# Designing an antibody against a tetratricopeptide repeat protein from Erysipelothrix aquatica

The surface this antibody Fv covers is made of helical segments and nearby loops of the target, a tetratricopeptide repeat protein from Erysipelothrix aquatica. It is largely polar, with charges of both signs and a methionine among them. The target sequence may be just one domain of the protein.

Target sequence: MNHFETEISQTRQLLESRAYNQAHHFVSQLIVQNPYAAIPQNLLAVVLDAMGDSELALIHFRIAWILEPQSRVVNYNLSLLDSHFRTKKYALTPADCAVEHTLSSVRLEKHGNVSIIVPIHRSPSLFNR

Starting antibody: VH: QVQLQQSGSELVRPGASVKLSCKASGYTFTDYDMHWVKQRPGQGLEWIGTINPYLGKTYYDEKFKNKATLTVDTSSSTAFMQLSSLTSEDSAVYFCTRAGSSDGDPDYGPYWGQGTLVTVSA VL: QAVVTQESALTTSPGETVTLTCRSSTGAVTKDYYANWVQEKPDHFFTGLIGDTTNRNPGVPARFSGSLIGHKAALTITGAQTEDESVYFCALEHKGRLVFGGGTKLTVL

Predicted complex (target, then binder):
């Protein structure tokens, strides 16, 4: 299982600085080098959605799911499509999904443009996909 | 010294098309999206659409989807907007603008072109 | 999608601090919306002031600052001057789309 920890961190940094073209280029090269890994596909989907291309983002989320159907991160992100949340923050790592069983959190510290902002009220169905 | 230099005024007849240009300098053209904006007299500002010069991806406000076509020529660092099937409602000043970026460049946007007046006259 | 709302007009005096606000109909304005502030000068001349909520463009006087206040983007002019009398637009950029407010006419008496 490839971990891609450095690549995820780099992608997060680029997204936080709104360097979307650089993020797109970086993750596109990562896909070329790792065509059967789910994580690069999930990263590209997040980048495309941040750029406003939600249709293409969905395609890449689905490719990531085909490559790794048991991925907690990918399943979490797919559950956010057409979600009940007013704001969508897609996950890059399992830690971005870590609030799945906590009571409705009212406050989480933002970490750039990737954050988990849990609604004040419960949303347990979000985490059952 | 970011500059957006727009093409000169246009006087056109109803039903015609016009192609406006916006030449960018002072930055890496493909690193930033270009927005196009309409201002009619006494009206506010209306967003027409956006083009990403790196991917060629375009986004349009629904009102302009069948009116405007955004393109770029990256070799000349120039953005274009074609307006088709012109009517008197299209008479306005049109701006290109590069919105700000958070990629660490100290000369962020927004930067605006000087505007191009389009007059549609029967 | 969103309606962006600004005060239609504000009046201040030289030396005073004035704050213009920019709110969205869809919810709180966050850093994800990359709020921009633009000054309209005579003859349709637009000068960018603030990008990405807080980033002052080069050459813009230090009395102009941008922030987030109470779920809104804000432009604050600390020590207003008579030449600051103009119309100020905010714009919210999100996922490639840009929405303008109606503009605030600032009068400095």
């Amino acid at each position: 299982m490839n971990h891609f920890e450095t690549e995820i961190s780099q992608t997060r940094q680029l997204l936080e600085s709104r360097a979307y073209n650089q993020a797109h280029h970086f993750v596109s090269q990562l896909i070329v080098q790792n065509p059967y890994a789910a994580i690069p596909q999930n990263l590209l989907a997040v980048v495309l959605d941040a750029m406003g291309d939600s249709e293409l983002a969905l395609i890449h989320f689905r490719i990531a799911w085909i490559l790794e159907p048991q991925s907690r991160v990918v399943n979490y992100n797919l559950s956010l499509l057409d979600s009940h949340f007013r704001t969508k923050k897609y996950a890059l790592t399992p830690a971005d999904c870590a609030v799945e069983h906590t009571l409705s959190s009212v406050r989480l510290e933002k970490h750039g443009n990737v954050s988990i902002i849990v609604p004040i009220h419960r949303s347990p169905s979000l985490f059952n996909r | 010294q970011v500059q957006l230099q727009q093409s000169g005024s246009e006087l056109v007849r109803p039903g015609a098309s016009v192609k406006l240009s916006c030449k960018a300098s002072g930055y890496t053209f493909t690193d930033y999206d270009m927005h196009w904006v309409k201002q009619r007299p006494g009206q506010g500002l209306e967003w027409i659409g956006t083009i990403n010069p790196y991917l060629g991806k375009t986004y349009y406000d629904e009102k302009f989807k069948n009116k405007a076509t955004l393109t770029v020529d990256t070799s000349s660092s120039t953005a274009f907007m074609q307006l088709s099937s012109l009517t008197s409602e299209d008479s306005a000043v049109y701006f290109c603008t590069r919105a700000g970026s958070s990629d660490g460049d100290p000369d962020y946007g927004p930067y605006w072109g000087q505007g191009t007046l389009v007059t549609v006259s029967a | 999608q969103a309606v962006v709302t600004q005060e239609s007009a504000l009046t201040t005096s030289p030396g005073e601090t004035v704050t213009l606000t920019c709110r969205s109909s869809t919810g709180a304005v966050t850093k994800d919306y990359y709020a921009n502030w633009v000054q309209e000068k005579p003859d349709h001349f637009f000068t960018g002031l603030i990008g990405d909520t807080t980033n002052r463009n080069p050459g813009v006087p230090a009395r102009f600052s941008g922030s987030l206040i109470g779920h809104k983007a804000a432009l604050t002019i600390t020590g207003a001057q008579t030449e600051d009398e103009s119309v100020y637009f905010c714009a919210l950029e999100h996922k490639g789309r840009l929405v303008f407010g109606g503009g605030t006419k600032l009068t400095v008496l």

Numbering is sequential along each chain. At the outset, heavy-chain CDR-H1 and CDR-H2 meet target Asn21, His24 and Met51 through Asp53, while the light chain reaches target Arg18, Asp49 and Gly52.

All structures and changes in binding come from computation, and no experiment has checked them. Each design is compared with the parent sequence, meaning the best one so far.

## 1. Light-chain Lys31→Asp

What does reversing a charge in CDR-L1 do?

Prediction: The edit is expected to leave affinity about the same. Lysine has no steady target contact, and aspartate only grazes target Arg18, apparently too lightly for their opposite charges to matter. The parent sequence stays.

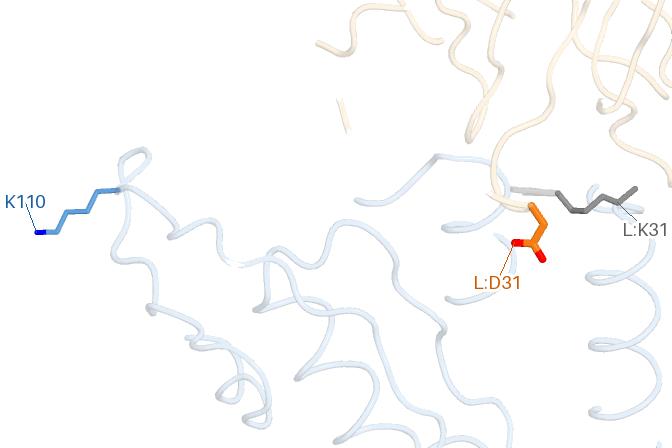
Light-chain Lys31→Asp with target Lys110; in close-ups, the old side chain is gray, the new one orange and target residues blue. In every panel, a dashed line is a polar contact in that particular model; only those that persist from model to model count as bonds in the text.

## 2. Heavy-chain Asn52→Gln + light-chain Lys95→Arg

What follows from lengthening side chains in CDR-H2 and CDR-L3 while keeping their chemistry?

Prediction: The pair is expected to reduce affinity sharply. In the parent sequence, heavy-chain Asn52 hydrogen-bonds to target Asn21, and light-chain Lys95 lies against target Asp49 and Gly52, forming a salt bridge with the aspartate. The variant cannot be placed reliably on the target. Longer side chains may misalign these polar contacts, but either edit could be responsible. Neither is kept.

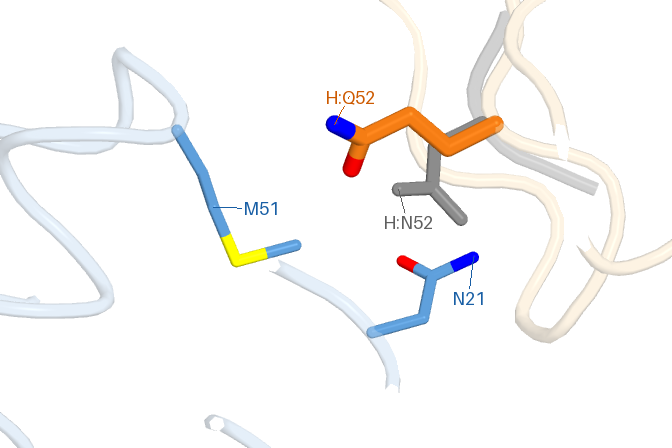
Heavy-chain Asn52→Gln with target Asn21 and Met51, the variant overlaid on the parent pose.

## 3. Heavy-chain Gly100→Asp + light-chain Lys95→Tyr

How does the antibody fare with an acid in CDR-H3 and an aromatic ring in CDR-L3?

Prediction: This combination is predicted to be very harmful. Heavy-chain Gly100 only skims target Arg18, and the variant has no dependable pose to show whether aspartate would pair with it. Tyrosine lacks the charge for the salt bridge to target Asp49, and replacing glycine may constrain CDR-H3. These effects cannot be separated, and both edits are dropped.

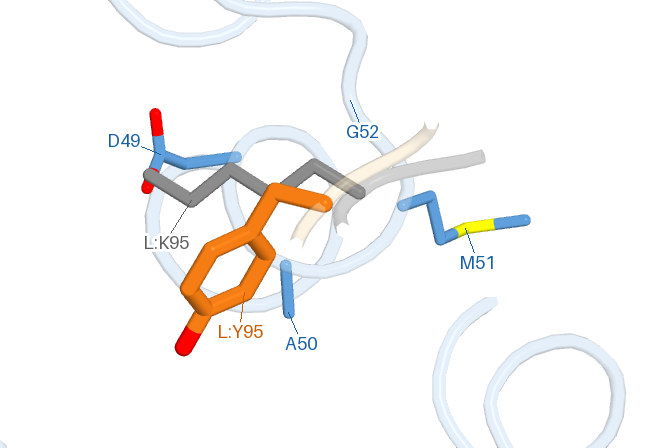
Light-chain Lys95→Tyr with target Asp49 through Gly52, the variant overlaid on the parent pose.

## 4. Heavy-chain Tyr54→Trp

What happens when a CDR-H2 aromatic ring grows?

Prediction: A large loss of affinity is expected. Tyrosine rests against target Asn21, whereas the tryptophan variant has no well-defined pose. The wider ring may fit this polar spot poorly, and it lacks tyrosine's hydroxyl. Tyrosine stays.

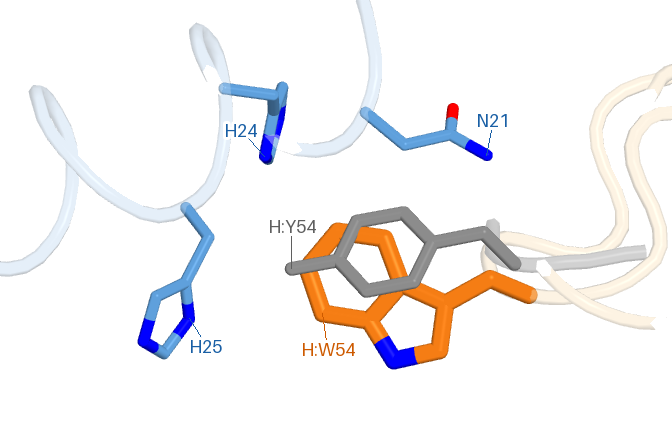
Heavy-chain Tyr54→Trp with target Asn21, His24 and His25, the variant overlaid on the parent pose.

## 5. Light-chain Lys95→Leu

How does a hydrophobic side chain do at this CDR-L3 position?

Prediction: Leucine is predicted to be strongly harmful, and the complex becomes uncertain. It could in principle mimic lysine's hydrocarbon stem against target Gly52, but offers no charge to target Asp49. This single edit shows that the prediction is sensitive to position 95 alone. It is discarded.

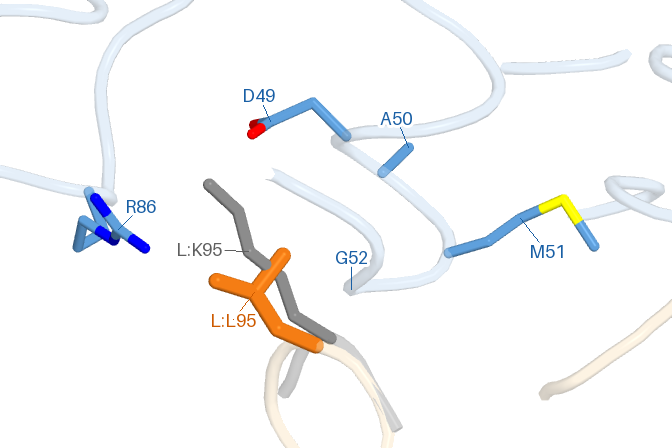
Light-chain Lys95→Leu with target Asp49 through Gly52 and Arg86.

## 6. Light-chain Lys95→Asn

What about a short, neutral, polar side chain there?

Prediction: Asparagine is also expected to reduce affinity greatly, again with no trustworthy pose. It can donate hydrogen bonds, but has neither lysine's reach nor its charge, which suggests that polarity alone does not satisfy target Asp49. Lysine remains.

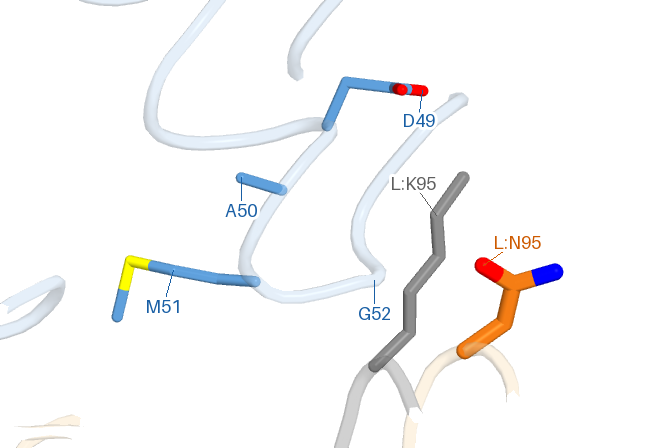
Light-chain Lys95→Asn with target Asp49 through Gly52.

## 7. Light-chain Gly96→Arg

What does a long, basic side chain do one step further along CDR-L3?

Prediction: The edit is expected to enhance affinity. Glycine brushes target Met51, and arginine brushes both Met51 and Tyr20. Elsewhere, light-chain Tyr34 gains a hydrogen bond to target Arg18, while heavy-chain Lys57 stops packing against target Asp53. Arginine's own contacts are faint, so the benefit may come from a small adjustment of the loop or interface. This becomes the parent sequence.

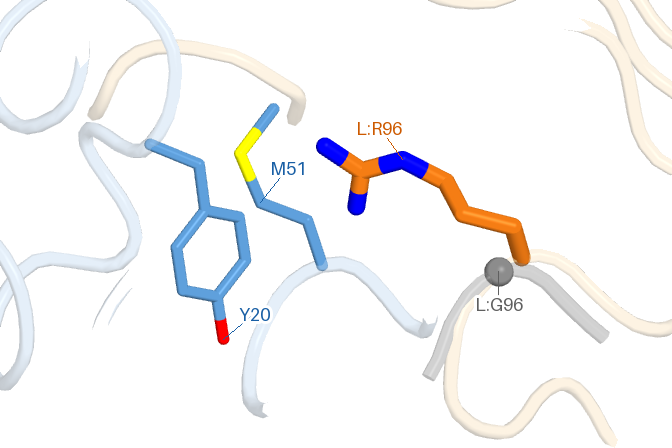
Light-chain Gly96→Arg with target Tyr20 and Met51.

## 8. Heavy-chain Asp33→Asn + Asp103→Phe

What if a CDR-H1 acid becomes an amide and a CDR-H3 acid becomes aromatic?

Prediction: Together they are predicted to be very harmful. Position 33 has no steady contact either way. Heavy-chain Asp103 packs against and hydrogen-bonds with target Asn21 and Gln22, whereas phenylalanine merely grazes target Tyr20 and Asn21.

The antibody also shifts. Heavy-chain Asp31 and Tyr54 gain hydrogen bonds to target Gln22 and His24, respectively, but heavy-chain Tyr59 leaves target Met51 and Gly52, and the light-chain Lys31 backbone releases target Arg18. Losing the polar contacts at 103 is a plausible cause, though that edit is not tested alone. The pair is dropped.

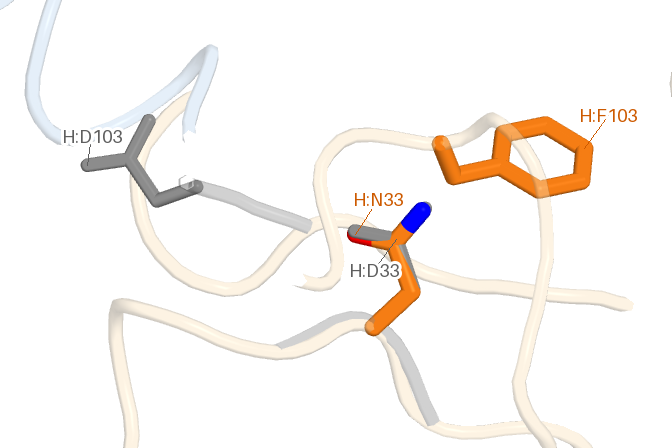
Heavy-chain Asp33→Asn + Asp103→Phe, with the parent overlaid on the new pose and no target residue near enough to draw.

## 9. Heavy-chain Thr30→Leu

What comes of swapping a small polar CDR-H1 residue for a hydrophobic one?

Prediction: Leucine is predicted to be helpful. Both residues hydrogen-bond to target Asn21 through their backbone, so the threonine hydroxyl is not needed for that bond. The contacts do not explain the gain. Leu30 joins the parent sequence.

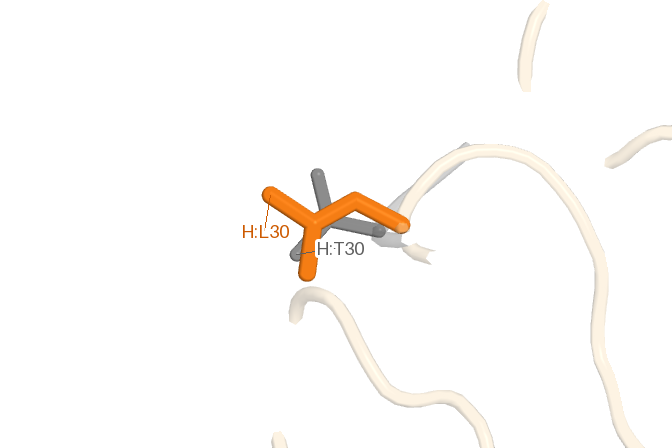
Heavy-chain Thr30→Leu, with no target residue near enough to draw.

## 10. Heavy-chain Asp33→Asn + light-chain Arg96→Ala

What does removing one charge from each chain do?

Prediction: Enhanced affinity is expected. Heavy-chain position 33 still has no steady contact. Light-chain Arg96 packs against target Met51 in this parent sequence, and alanine touches it only lightly. The contacts leave the gain unexplained, and neither edit can take the credit alone. Still, arginine is evidently dispensable in this combination, and Asn33 is not harmful in every setting. Both edits are carried forward.

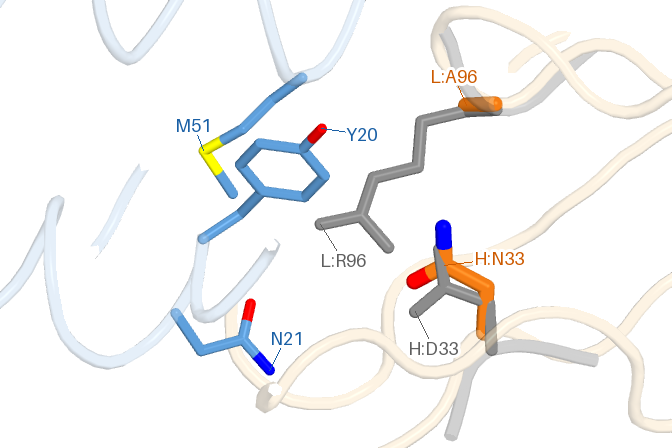
Heavy-chain Asp33→Asn + light-chain Arg96→Ala with target Tyr20, Asn21 and Met51.

## 11. Light-chain Tyr34→Gln

How does a flexible amide compare with an aromatic ring in CDR-L1?

Prediction: The swap is predicted to be harmless, with no clear benefit. Tyrosine lies against target Arg18; glutamine does too, and adds a hydrogen bond. That bond may simply offset the loss of a ring, which suits arginine's flat, charged end. Tyrosine is retained.

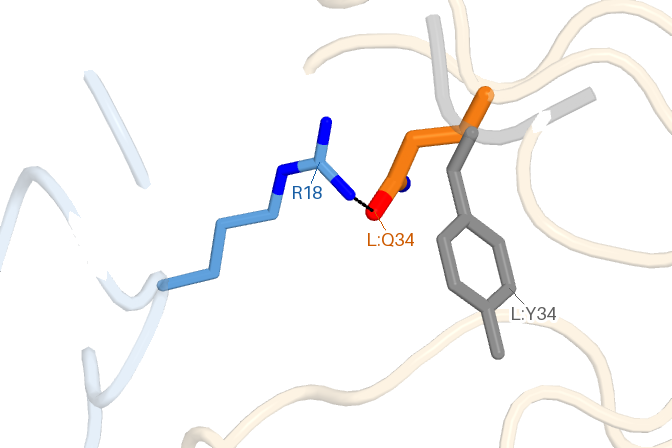
Light-chain Tyr34→Gln with target Arg18.

## 12. Heavy-chain Tyr54→Arg

What does a positive charge do at this CDR-H2 position?

Prediction: Arginine is expected to reduce affinity. Here tyrosine packs against target Asn21 and hydrogen-bonds to target His25, and arginine keeps only the packing. Taken with the tryptophan result, this suggests that the site prefers tyrosine's particular size and hydroxyl placement. The edit is set aside.

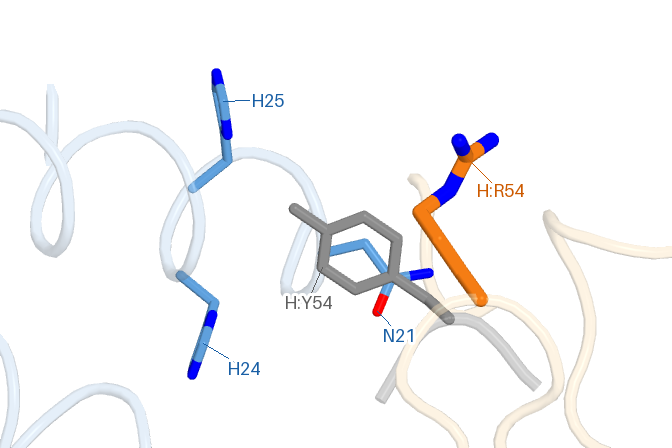
Heavy-chain Tyr54→Arg with target Asn21, His24 and His25.

## 13. Heavy-chain Ser102→Asn + Asp103→Ser

How do two neighboring polar edits in CDR-H3 fare?

Prediction: The pair is predicted to be helpful. Heavy-chain Ser102 makes a backbone-to-backbone hydrogen bond with target Tyr20. Asparagine keeps it, extends the backbone pairing to target Asn21 and packs against that residue. At heavy-chain 103, aspartate's packing and hydrogen bonding with target Gln22 give way to a bond from the serine backbone.

The loop may now lie better along the target's main chain, although the edits cannot be credited separately. Unlike phenylalanine, serine keeps position 103 small and polar. This design becomes the parent sequence.

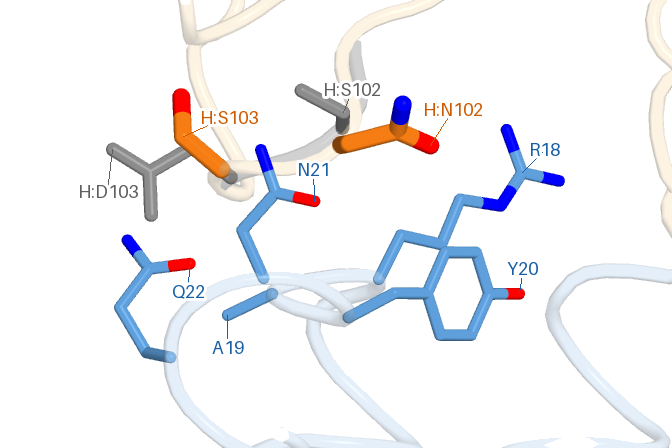
Heavy-chain Ser102→Asn + Asp103→Ser with target Arg18 through Gln22.

## 14. Heavy-chain Tyr59→Asn

What happens when a CDR-H2 ring becomes a short amide?

Prediction: Little change in affinity is expected. Tyrosine hydrogen-bonds to the target Met51 backbone and rests on Gly52, while asparagine bonds to the Gly52 backbone instead. Heavy-chain Tyr54 gains hydrogen bonds to target His24 and the Asn21 backbone, and packs on His24. Meanwhile, heavy-chain Asn52 loses its bond to target Asn21, heavy-chain Lys57 its salt bridge to target Asp53, and light-chain Lys95 its packing on target Gly52. These changes seem to cancel, and the parent sequence stands.

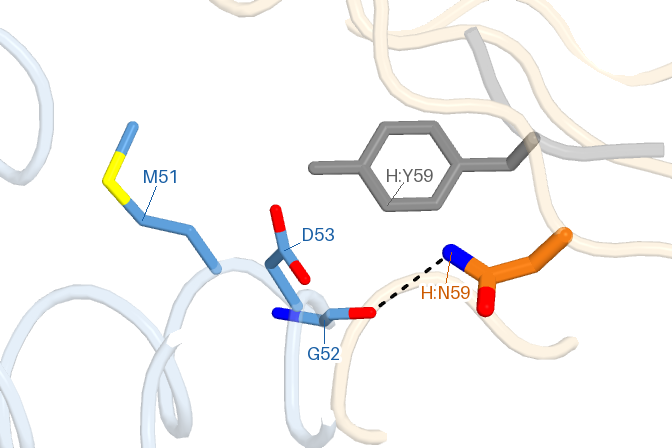
Heavy-chain Tyr59→Asn with target Met51, Gly52 and Asp53.

## 15. Heavy-chain Gly104→Lys

What follows when this CDR-H3 glycine gains a long, charged side chain?

Prediction: Lysine is predicted to be harmful. The glycine backbone hydrogen-bonds with the backbone of target Arg18. Lysine loses that bond and only skims target Gln13, Leu14, Ser17, Ala19 and Gln22. Glycine's small size or flexibility probably permits the close approach, and it is kept.

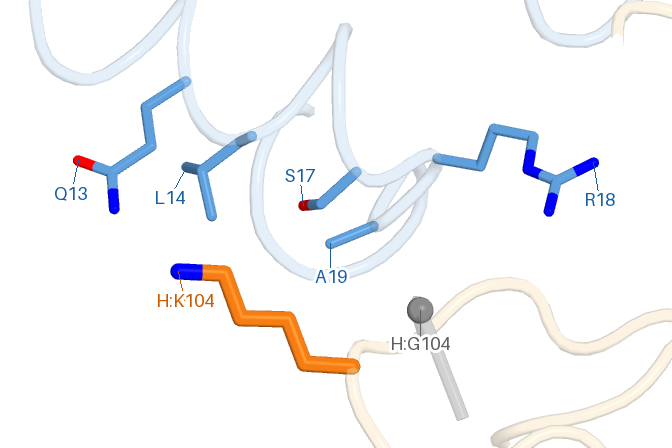
Heavy-chain Gly104→Lys with target Gln13, Leu14, Ser17, Arg18 and Ala19.

## 16. Heavy-chain Lys57→His

How does histidine compare with lysine in CDR-H2?

Prediction: The edit is predicted to be harmless but not helpful. Both residues pack against target Asp53, with a hydrogen bond replacing the salt bridge. Heavy-chain Tyr59 trades its bond to the target Met51 backbone for bonding and packing with Asp53. Heavy-chain Asn52 loses its bond to target Asn21, and light-chain Lys95 its packing on target Gly52. Hydrogen bonding appears able to compensate around Asp53. The parent sequence is unchanged.

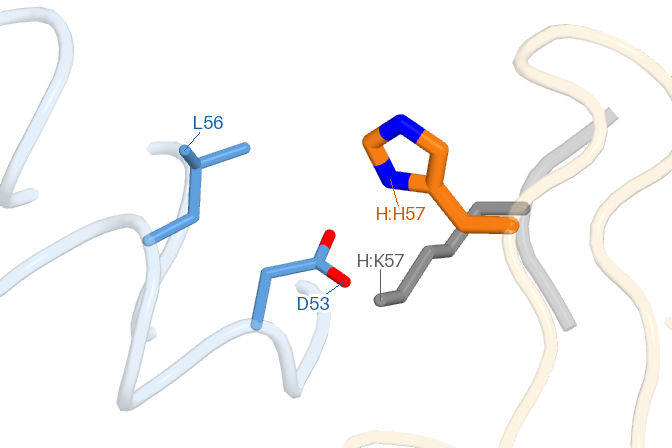
Heavy-chain Lys57→His with target Asp53 and Leu56.

## The resulting antibody

Design 13 is the best overall, with a confidently modelled interface and predicted affinity far above that of the start. It carries heavy-chain Thr30→Leu + Asp33→Asn + Ser102→Asn + Asp103→Ser and light-chain Gly96→Ala.

Final antibody: VH: QVQLQQSGSELVRPGASVKLSCKASGYTFLDYNMHWVKQRPGQGLEWIGTINPYLGKTYYDEKFKNKATLTVDTSSSTAFMQLSSLTSEDSAVYFCTRAGSNSGDPDYGPYWGQGTLVTVSA VL: QAVVTQESALTTSPGETVTLTCRSSTGAVTKDYYANWVQEKPDHFFTGLIGDTTNRNPGVPARFSGSLIGHKAALTITGAQTEDESVYFCALEHKARLVFGGGTKLTVL

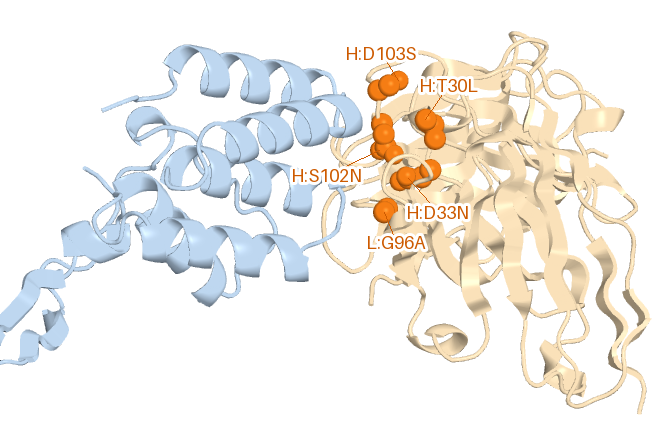
The final complex, with the target pale blue, the antibody pale orange and side chains that differ from the start as orange spheres.

## What this target wants from a binder

The predictions favor a CDR-H3 that hydrogen-bonds along target Arg18 through Gln22, using compact polar residues at heavy-chain 102 and 103 and glycine at 104. Target Asn21 is also held by heavy-chain Asn52, Tyr54 and the backbone of position 30, where leucine is preferred to threonine. Heavy-chain Leu55 supplies hydrophobic packing against target His24 and Met51.

Among the charged contacts, the predictions most clearly favor lysine at light-chain 95, opposite target Asp49. Light-chain Asp52 pairs with target Arg18 throughout the comparison of start and finish, though it is never edited. There is more latitude at light-chain 34 and heavy-chain 57 and 59, where the hydrogen-bonding replacements tried are roughly neutral.

The predictions argue against leucine or asparagine at light-chain 95, tryptophan or arginine at heavy-chain 54, and lysine at heavy-chain 104. Glutamine at heavy-chain 52, aspartate at heavy-chain 100, phenylalanine at heavy-chain 103 and arginine or tyrosine at light-chain 95 also warrant caution, although each is tested only as part of a pair.